# Reading a nanobody interface on Entamoeba eIF4E

The starting design is a nanobody that sits across strands and neighbouring loops of a putative eukaryotic translation initiation factor 4E from Entamoeba, using its CDRs and part of its framework. All structures and outcomes here are computed predictions, and none has been tested experimentally.

Target sequence: MTEEVWKIRNYNEEKHQLSDCWELWVDEMSESFSSSELNARSIAIFQTVEEFWSVYSSMSSLQVMPKGVDVYLLKSGNSPNNGQKIILSFSEKVKSEWDLIYQQIVLLCVGSTISYYTSLVGISYSVGSSLKISIWYSGSNETMLSDVVRDINLIPNMVEHTTRISIKN

Starting nanobody: QVQLVETGGGLVQAGGSLRLSCATSGFTLSKSTNGWYRQAPGKERELVASILSGDGVYYADSVKGRFTISRDNAKNTISLEMNSLKPDDTAVYYCNIRSMKNMGNNNWGQGTQVTVSS

The predicted pose of the binder on its target:
């Protein structure tokens, strides 16, 4: 009885794999002429849904993030050589929604439901006078990135909250 | 210019131990994520253990308490000490380095075979 109950309990605690392994990186930019390489630090790695939520729940609210800090969630195994990014900007007028906005986009990326997931490199944010969320893609073109923007705009209130969307190399 | 070479694989009985080593050149290990991945036949490559640039460590649940990753920045070496080996640990083990310098450049070694017999 005890051994079988222990086996059943352990089976029920199995982890749910993500499509990829992900890394949390923090890059503390400085106005000094120091190498940005010295400010970039890997903070956490996750490859299961349970590990993702453990890492995500430990991250600071975007509303209290200091300026000059860039936060990256990067999908392992890809290199952003000559890739493109979608930059979404959100004003302080919707600051109370920044955490939800970020979470909704992160879930599309980490959950592998965002369009062209195989080309996805990662997602980052920075806080300055506004919130900027960048979605990074490798081997992409403007047509593919337009499809991604369409999917993001299907998120409730995303169009209303977004100040600007740009696509950059 | 850059190299990663794994050594230390082999055949071992269940319960045994192995130590893998990755000799690297062309990297600053303290500014990168350094890891060991493995790929069993018919399966996708999976992360086993990693050392973050801040010296934090990650282990997959399947190896926690049995495997230890270490890094020697002066010798440019990443190691994986593997104890209490199980047949399920049988795989090709790959060393990996990821650097933020080029937005997550990944660099892989050739791999070393680990076979654990029952």
């Amino acid at each position: 009885m005890t051994e079988e109950v222990w086996k059943i309990r352990n089976y029920n605690e199995e982890k749910h794999q993500l499509s990829d392994c992900w890394e949390l990186w923090v890059d503390e930019m400085s106005e000094s002429f120091s190498s940005s390489e010295l400010n970039a630090r890997s903070i956490a790695i996750f490859q299961t849904v349970e590990e993702f939520w453990s890492v995500y729940s430990s991250m600071s609210s975007l509303q209290v993030m200091p300026k000059g800090v860039d936060v990256y969630l990067l999908k392992s195994g890809n290199s952003p050589n000559n890739g493109q990014k979608i930059i979404l900007s959100f004003s302080e007028k919707v600051k109370s929604e920044w955490d939800l906005i970020y979470q909704q986009i992160v879930l599309l990326c980490v959950g592998s439901t965002i369009s062209y997931y195989t080309s996805l490199v990662g997602i980052s944010y920075s806080v300055g006078s506004s919130l900027k969320i960048s979605i990074w893609y490798s081997g992409s073109n403007e047509t593919m990135l337009s499809d991604v923007v369409r999917d993001i705009n299907l998120i409730p209130n995303m169009v209303e909250h977004t100040t600007r969307i740009s696509i950059k190399n | 210019q850059v190299q990663l070479v794994e050594t230390g694989g082999g055949l071992v009985q269940a319960g045994g131990s192995l130590r893998l080593s990755c000799a690297t050149s062309g990297f600053t290990l303290s500014k990168s994520t350094n890891g060991w991945y493995r790929q069993a036949p018919g399966k996708e490559r999976e992360l086993v253990a990693s050392i973050l640039s801040g010296d934090g460590v990650y282990y997959a649940d399947s190896v926690k308490g049995r495997f230890t990753i270490s890094r020697d920045n002066a010798k440019n070496t990443i190691s994986l000490e593997m104890n209490s080996l199980k047949p399920d640990d049988t795989a090709v083990y790959y060393c990996n380095i990821r650097s933020m310098k080029n937005m997550g450049n990944n660099n892989w070694g050739q791999g070393t075979q680990v076979t654990v017999s029952s």

Numbering runs sequentially along each chain and follows no antibody scheme. The binder's CDR2 lies along the target strand from S42 to I45 and reaches Q47 and E51. CDR1 meets target E23, W25 and S42, while CDR3 covers the patch around W25, Y72 and L74 and the loop that follows. Each candidate is compared with the baseline, the best design so far.

## 1. R98Y

Binder R98, in CDR3, forms a salt bridge with target E23, rests against L74 and hydrogen-bonds to the K75 backbone. With tyrosine here, the candidate is predicted to bind about as well as the baseline, so arginine stays.

The tyrosine hydrogen-bonds to target E23 and leans on both E23 and W25. The pose shifts, adding CDR3 contacts with target N78, S79 and N81 while giving up contacts with C21 and W136. These changes may roughly cancel.

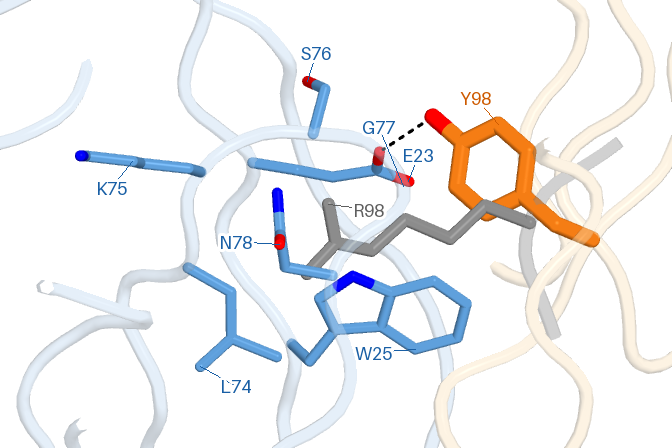
R98Y near target E23, W25 and L74, with the old side chain in gray, the new one in orange and target residues in blue. The close-ups each come from a single predicted structure, whose polar contacts are dashed; only those that persist from model to model count as bonds in the text.

## 2. M100G

This substitution removes a CDR3 side chain that nestles among target W25, A40, Y72 and L74. The candidate is a far poorer predicted binder and is dropped.

No reliable binding pose emerges. The likely explanation is that glycine leaves this hydrophobic patch uncovered, and it may also loosen the loop.

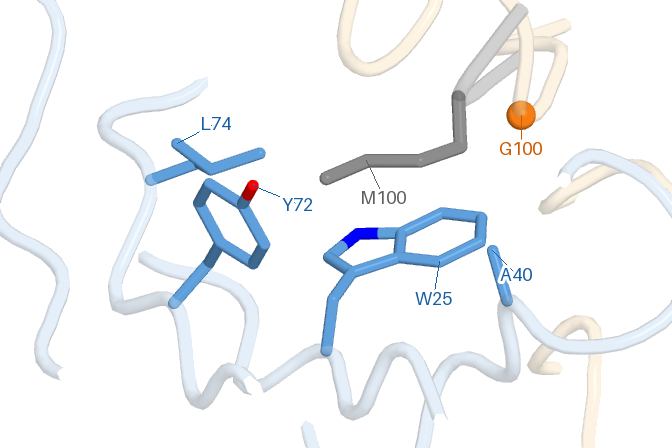
M100G laid onto the baseline pose, with target W25, A40, Y72 and L74.

## 3. R98L

Leucine replaces the binder arginine that pairs with target E23 and contacts L74 and K75. It comes out far behind in the prediction, leaving the baseline unchanged.

The nanobody cannot be placed with confidence, so there are no new contacts to inspect. Arginine and tyrosine can both donate a hydrogen bond to target E23. Leucine cannot, and covering a carboxylate without giving it a partner is probably costly.

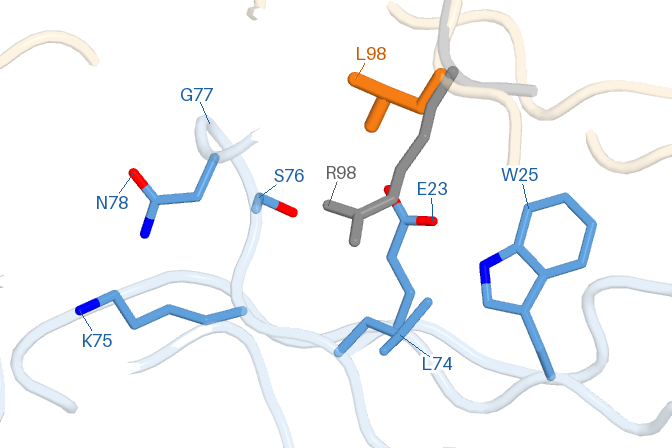
R98L superimposed on the baseline pose, near target E23, W25 and L74.

## 4. R98N

Asparagine takes the same CDR3 position, where arginine engages target E23, L74 and K75. This candidate is predicted to bind better and becomes the baseline.

Binder N98 hydrogen-bonds to target E23 and the G77 backbone. Elsewhere, binder S50 gains contact with target I45, and binder M103 loses target W136. A salt bridge appears unnecessary here: a neutral donor can satisfy E23, and a compact one may fit more comfortably.

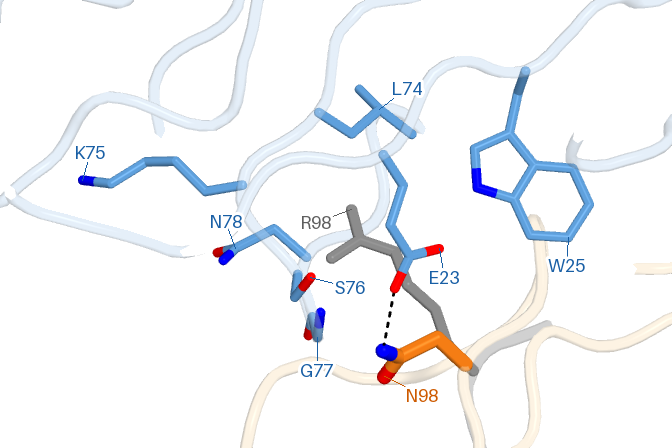
R98N with target E23, W25 and the stretch from L74 to N78.

## 5. S32I

Binder S32, in CDR1, only grazes target W25 and S42. Changing it to isoleucine gives a much poorer predicted binder, so serine is retained.

The isoleucine finds no consistent contact with the target, and binder S50 loses its contact with target I45. Those small changes hardly explain so large a setback. A bulky, branched residue might disturb the shape of CDR1.

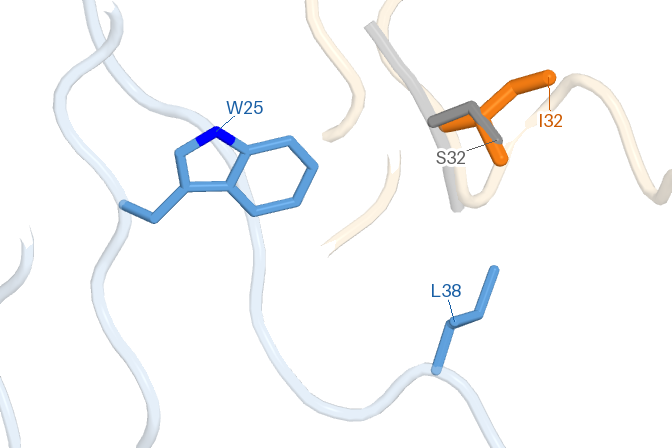
S32I shown with target W25 and L38.

## 6. M100L

In the current baseline, binder M100 lies against target W25, A40, Y72, L74 and P80. Substituting leucine leaves the prediction essentially level, and methionine is kept.

Leucine covers most of the same patch, trading target L74 for D27, and its backbone hydrogen-bonds to S79. Set beside the glycine result, this suggests that hydrophobic bulk matters more than methionine's particular shape.

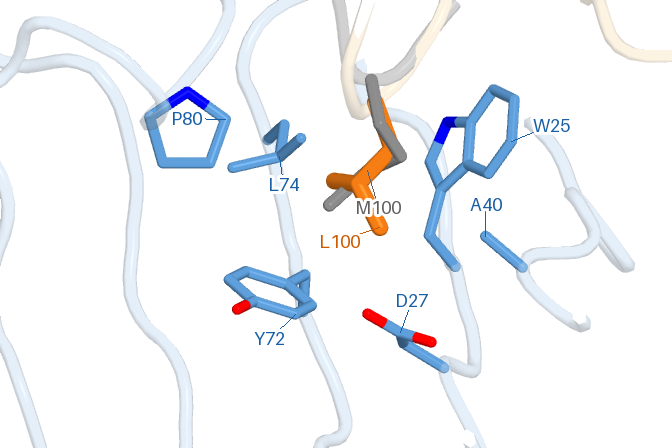
M100L among target W25, D27, A40, Y72, L74 and P80.

## 7. Y58F

Binder Y58, in CDR2, presses against target I45 and E51 and hydrogen-bonds to Q47 and E51. With phenylalanine, which lacks the hydroxyl, the candidate is predicted to bind far worse and is set aside.

The ring still meets target I45 and E51, but the hydrogen bonds disappear, as does the contact between binder S50 and target I45. The hydroxyl seems to matter because it gives partners to the polar groups beside the ring.

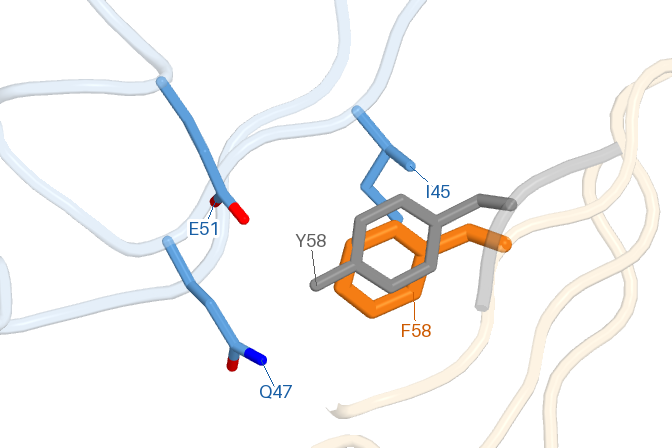
Y58F beside target I45, Q47 and E51.

## 8. N102D

Aspartate puts a negative charge at binder N102, a CDR3 residue with no persistent target contact. Predicted binding is about the same, and the baseline stands.

The new residue merely brushes target S79. Aspartate is close to asparagine in shape, and its charge probably has little to interact with here.

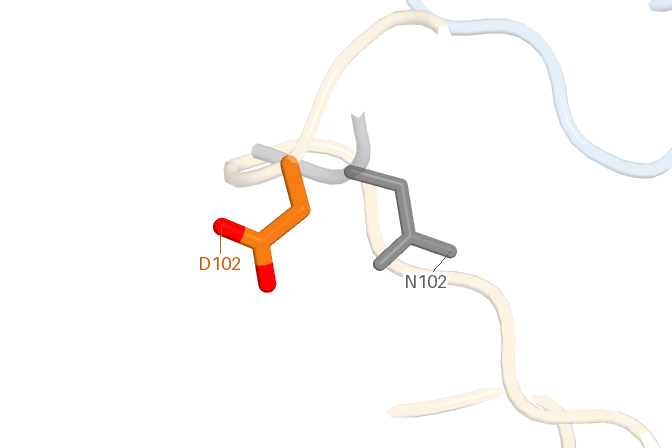
N102D, with no target residue near enough to be drawn.

## 9. N102G

The same binder asparagine, still without a regular partner on the target, now becomes glycine. The candidate comes out ahead in the prediction, so N102G joins R98N in the baseline.

The glycine makes only marginal contact with target S79, but binder N105 gains a hydrogen bond to the target G77 backbone. The benefit is plausibly indirect. Glycine allows backbone angles that other residues find difficult, which may help CDR3 settle against the target loop.

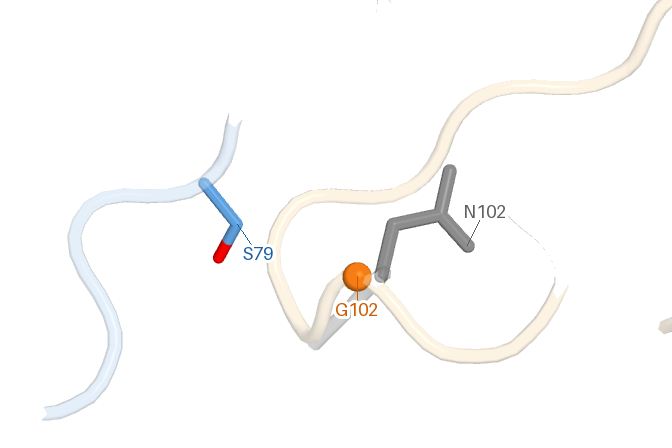
N102G next to target S79.

## 10. S50T

Binder S50, in CDR2, sits against target I45, and threonine adds a methyl group there. The result is a far poorer predicted binder, and the substitution is discarded.

Threonine still touches target I45, yet binder M100 loses target L74, and binder N105 loses both its hydrogen bond and its close contact with target G77. The extra branch may crowd this spot enough to alter how CDR3 is seated.

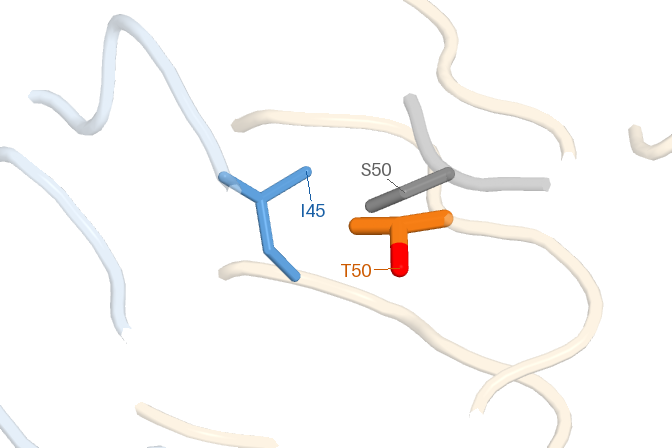
S50T against target I45.

## 11. S53T

Binder S53, also in CDR2, hydrogen-bonds to target S42 through both backbone and side chain. Threonine here makes no appreciable difference to the prediction, so serine remains.

The bonds involving backbone atoms at this position persist, and threonine adds contact with target W25 and R41. However, the bond between side chains goes, binder G54 loses its backbone bond to target S42, and binder S50 parts from target I45. It looks like an even trade.

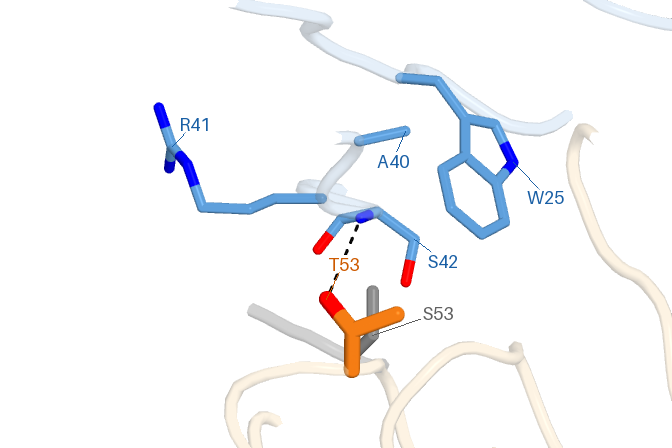
S53T with target W25, A40, R41 and S42.

## 12. S99Q

Glutamine lengthens binder S99, a CDR3 residue that skims target W25 and S79. This candidate is predicted to bind worse and is not carried forward.

The glutamine's own contacts are just as faint. Binder K101 gains a salt bridge with target D27, while binder N105 loses its hydrogen bond to target G77. The loop may be rearranging at a cost that the new charge pair does not repay.

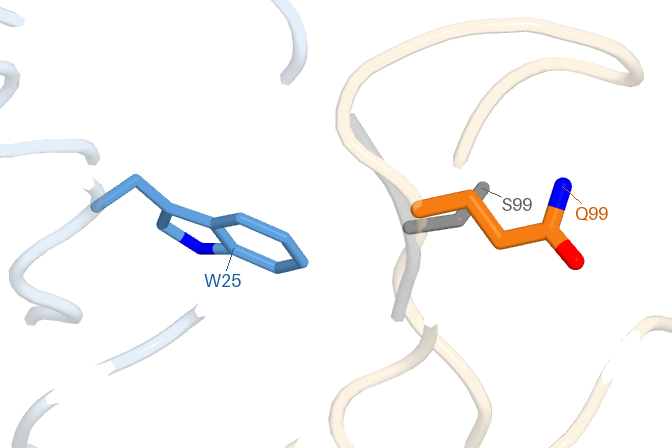
S99Q near target W25.

## 13. Y58V

Valine replaces the binder tyrosine that spans target I45, Q47 and E51. It comes out behind in the prediction, and tyrosine stays.

Valine reaches only target I45. Binder M100 also loses target L74, and binder N105 its bond to target G77. The missing hydrogen bonds at position 58 are again a likely cause, though the contacts do not explain why valine suffers less than phenylalanine.

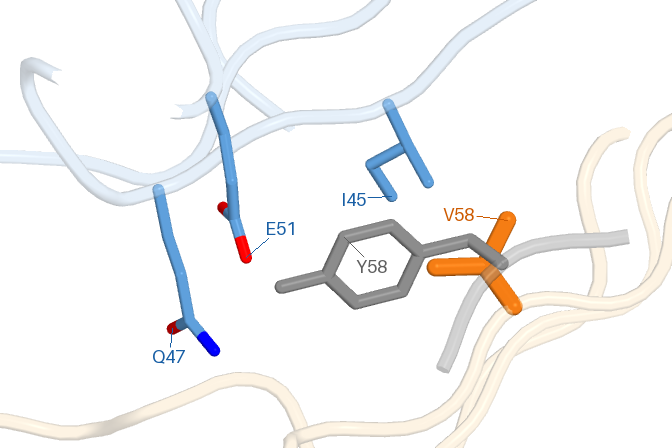
Y58V with target I45, Q47 and E51.

## 14. L52Y

Binder L52, in CDR2, lies along target S42, I43, A44 and I45. With tyrosine in its place, the candidate is predicted to bind much worse, so the baseline keeps leucine.

The prediction yields no trustworthy pose. One possibility is that the larger, rigid ring cannot fit against the strand and pushes the rest of CDR2 away.

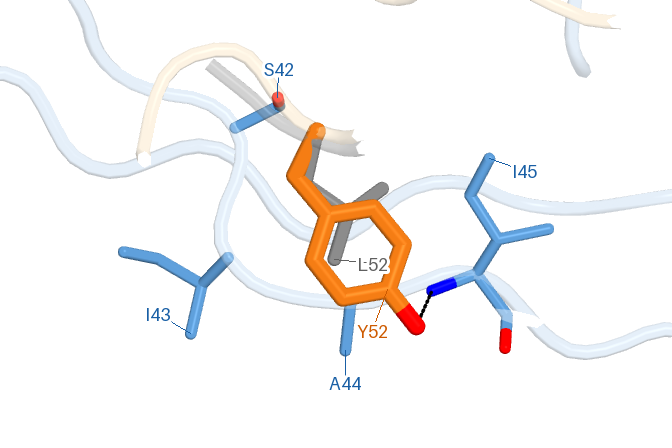
L52Y overlaid on the baseline pose, alongside target S42 to I45.

## 15. S99G

Glycine removes the side chain of binder S99, which lightly touches target W25 and S79. The candidate is a poorer predicted binder and is left out.

Glycine grazes target W25 and N78, while binder N105 loses its hold on target G77. Both substitutions at position 99 break that hydrogen bond, suggesting that serine helps shape CDR3.

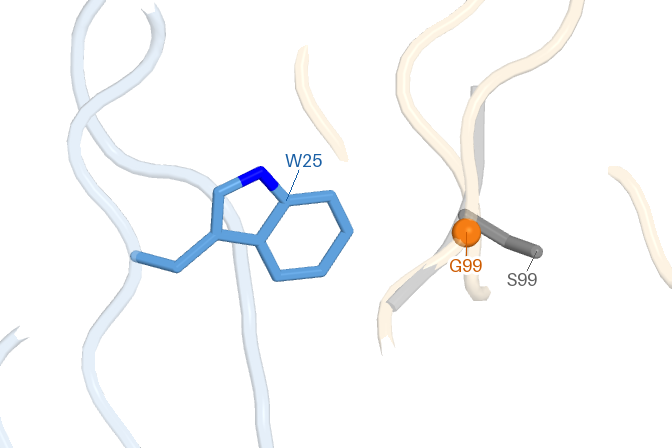
S99G beside target W25.

## 16. Y58S

Serine offers a hydroxyl on a short side chain where binder Y58 contacts target I45, Q47 and E51. The candidate falls far behind in the prediction, and the baseline is unchanged.

Serine scarcely reaches target I45. Binder G54 loses its backbone bond to target S42, and binder M100 loses target L74. Binder D61 no longer sits near the like charge of target E51, but any relief is insufficient. A hydroxyl here apparently needs tyrosine's reach.

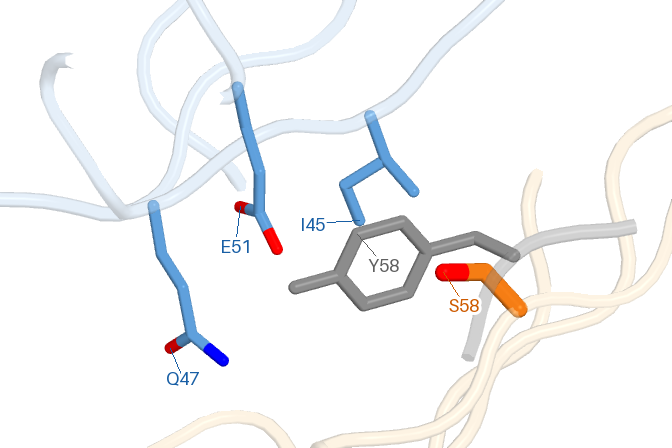
Y58S shown with target I45, Q47 and E51.

## What this target wants from a binder

The best design carries R98N and N102G. It is a far better predicted binder than the start, and its interface is modelled with confidence.

Final nanobody: QVQLVETGGGLVQAGGSLRLSCATSGFTLSKSTNGWYRQAPGKERELVASILSGDGVYYADSVKGRFTISRDNAKNTISLEMNSLKPDDTAVYYCNINSMKGMGNNNWGQGTQVTVSS

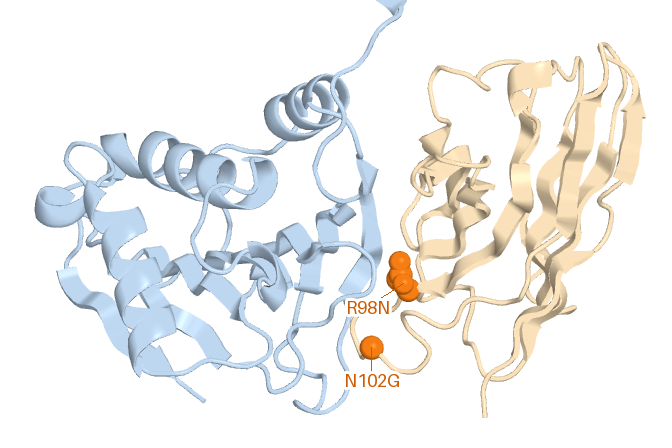
The final complex, with the target in pale blue, the binder in pale orange and the side chains changed by R98N and N102G as orange spheres.

In the binder's CDR3, the predictions favor a compact hydrogen-bond donor at 98, facing target E23, and a sizeable hydrophobic residue at 100, methionine or leucine, over target W25, A40 and Y72. Serine at 99 and glycine at 102 are preferred, probably because they help binder N105 meet target G77.

In CDR2, they favor leucine at 52 against the target strand, serine at 50 beside target I45, and serine or threonine at 53 to bond with target S42. Tyrosine at 58 beats every replacement tried, combining contact with target I45 and hydrogen bonds to Q47 and E51. Binder T33, L47, D61 and N106 also contact the target, but their preferences are untested.

The predictions disfavor a nonpolar residue facing target E23, stripping the side chain from binder position 100, and the bulkier replacements tried at 32, 50 and 52. Light contact alone does not make a position free to change, as binder S32 and S99 illustrate.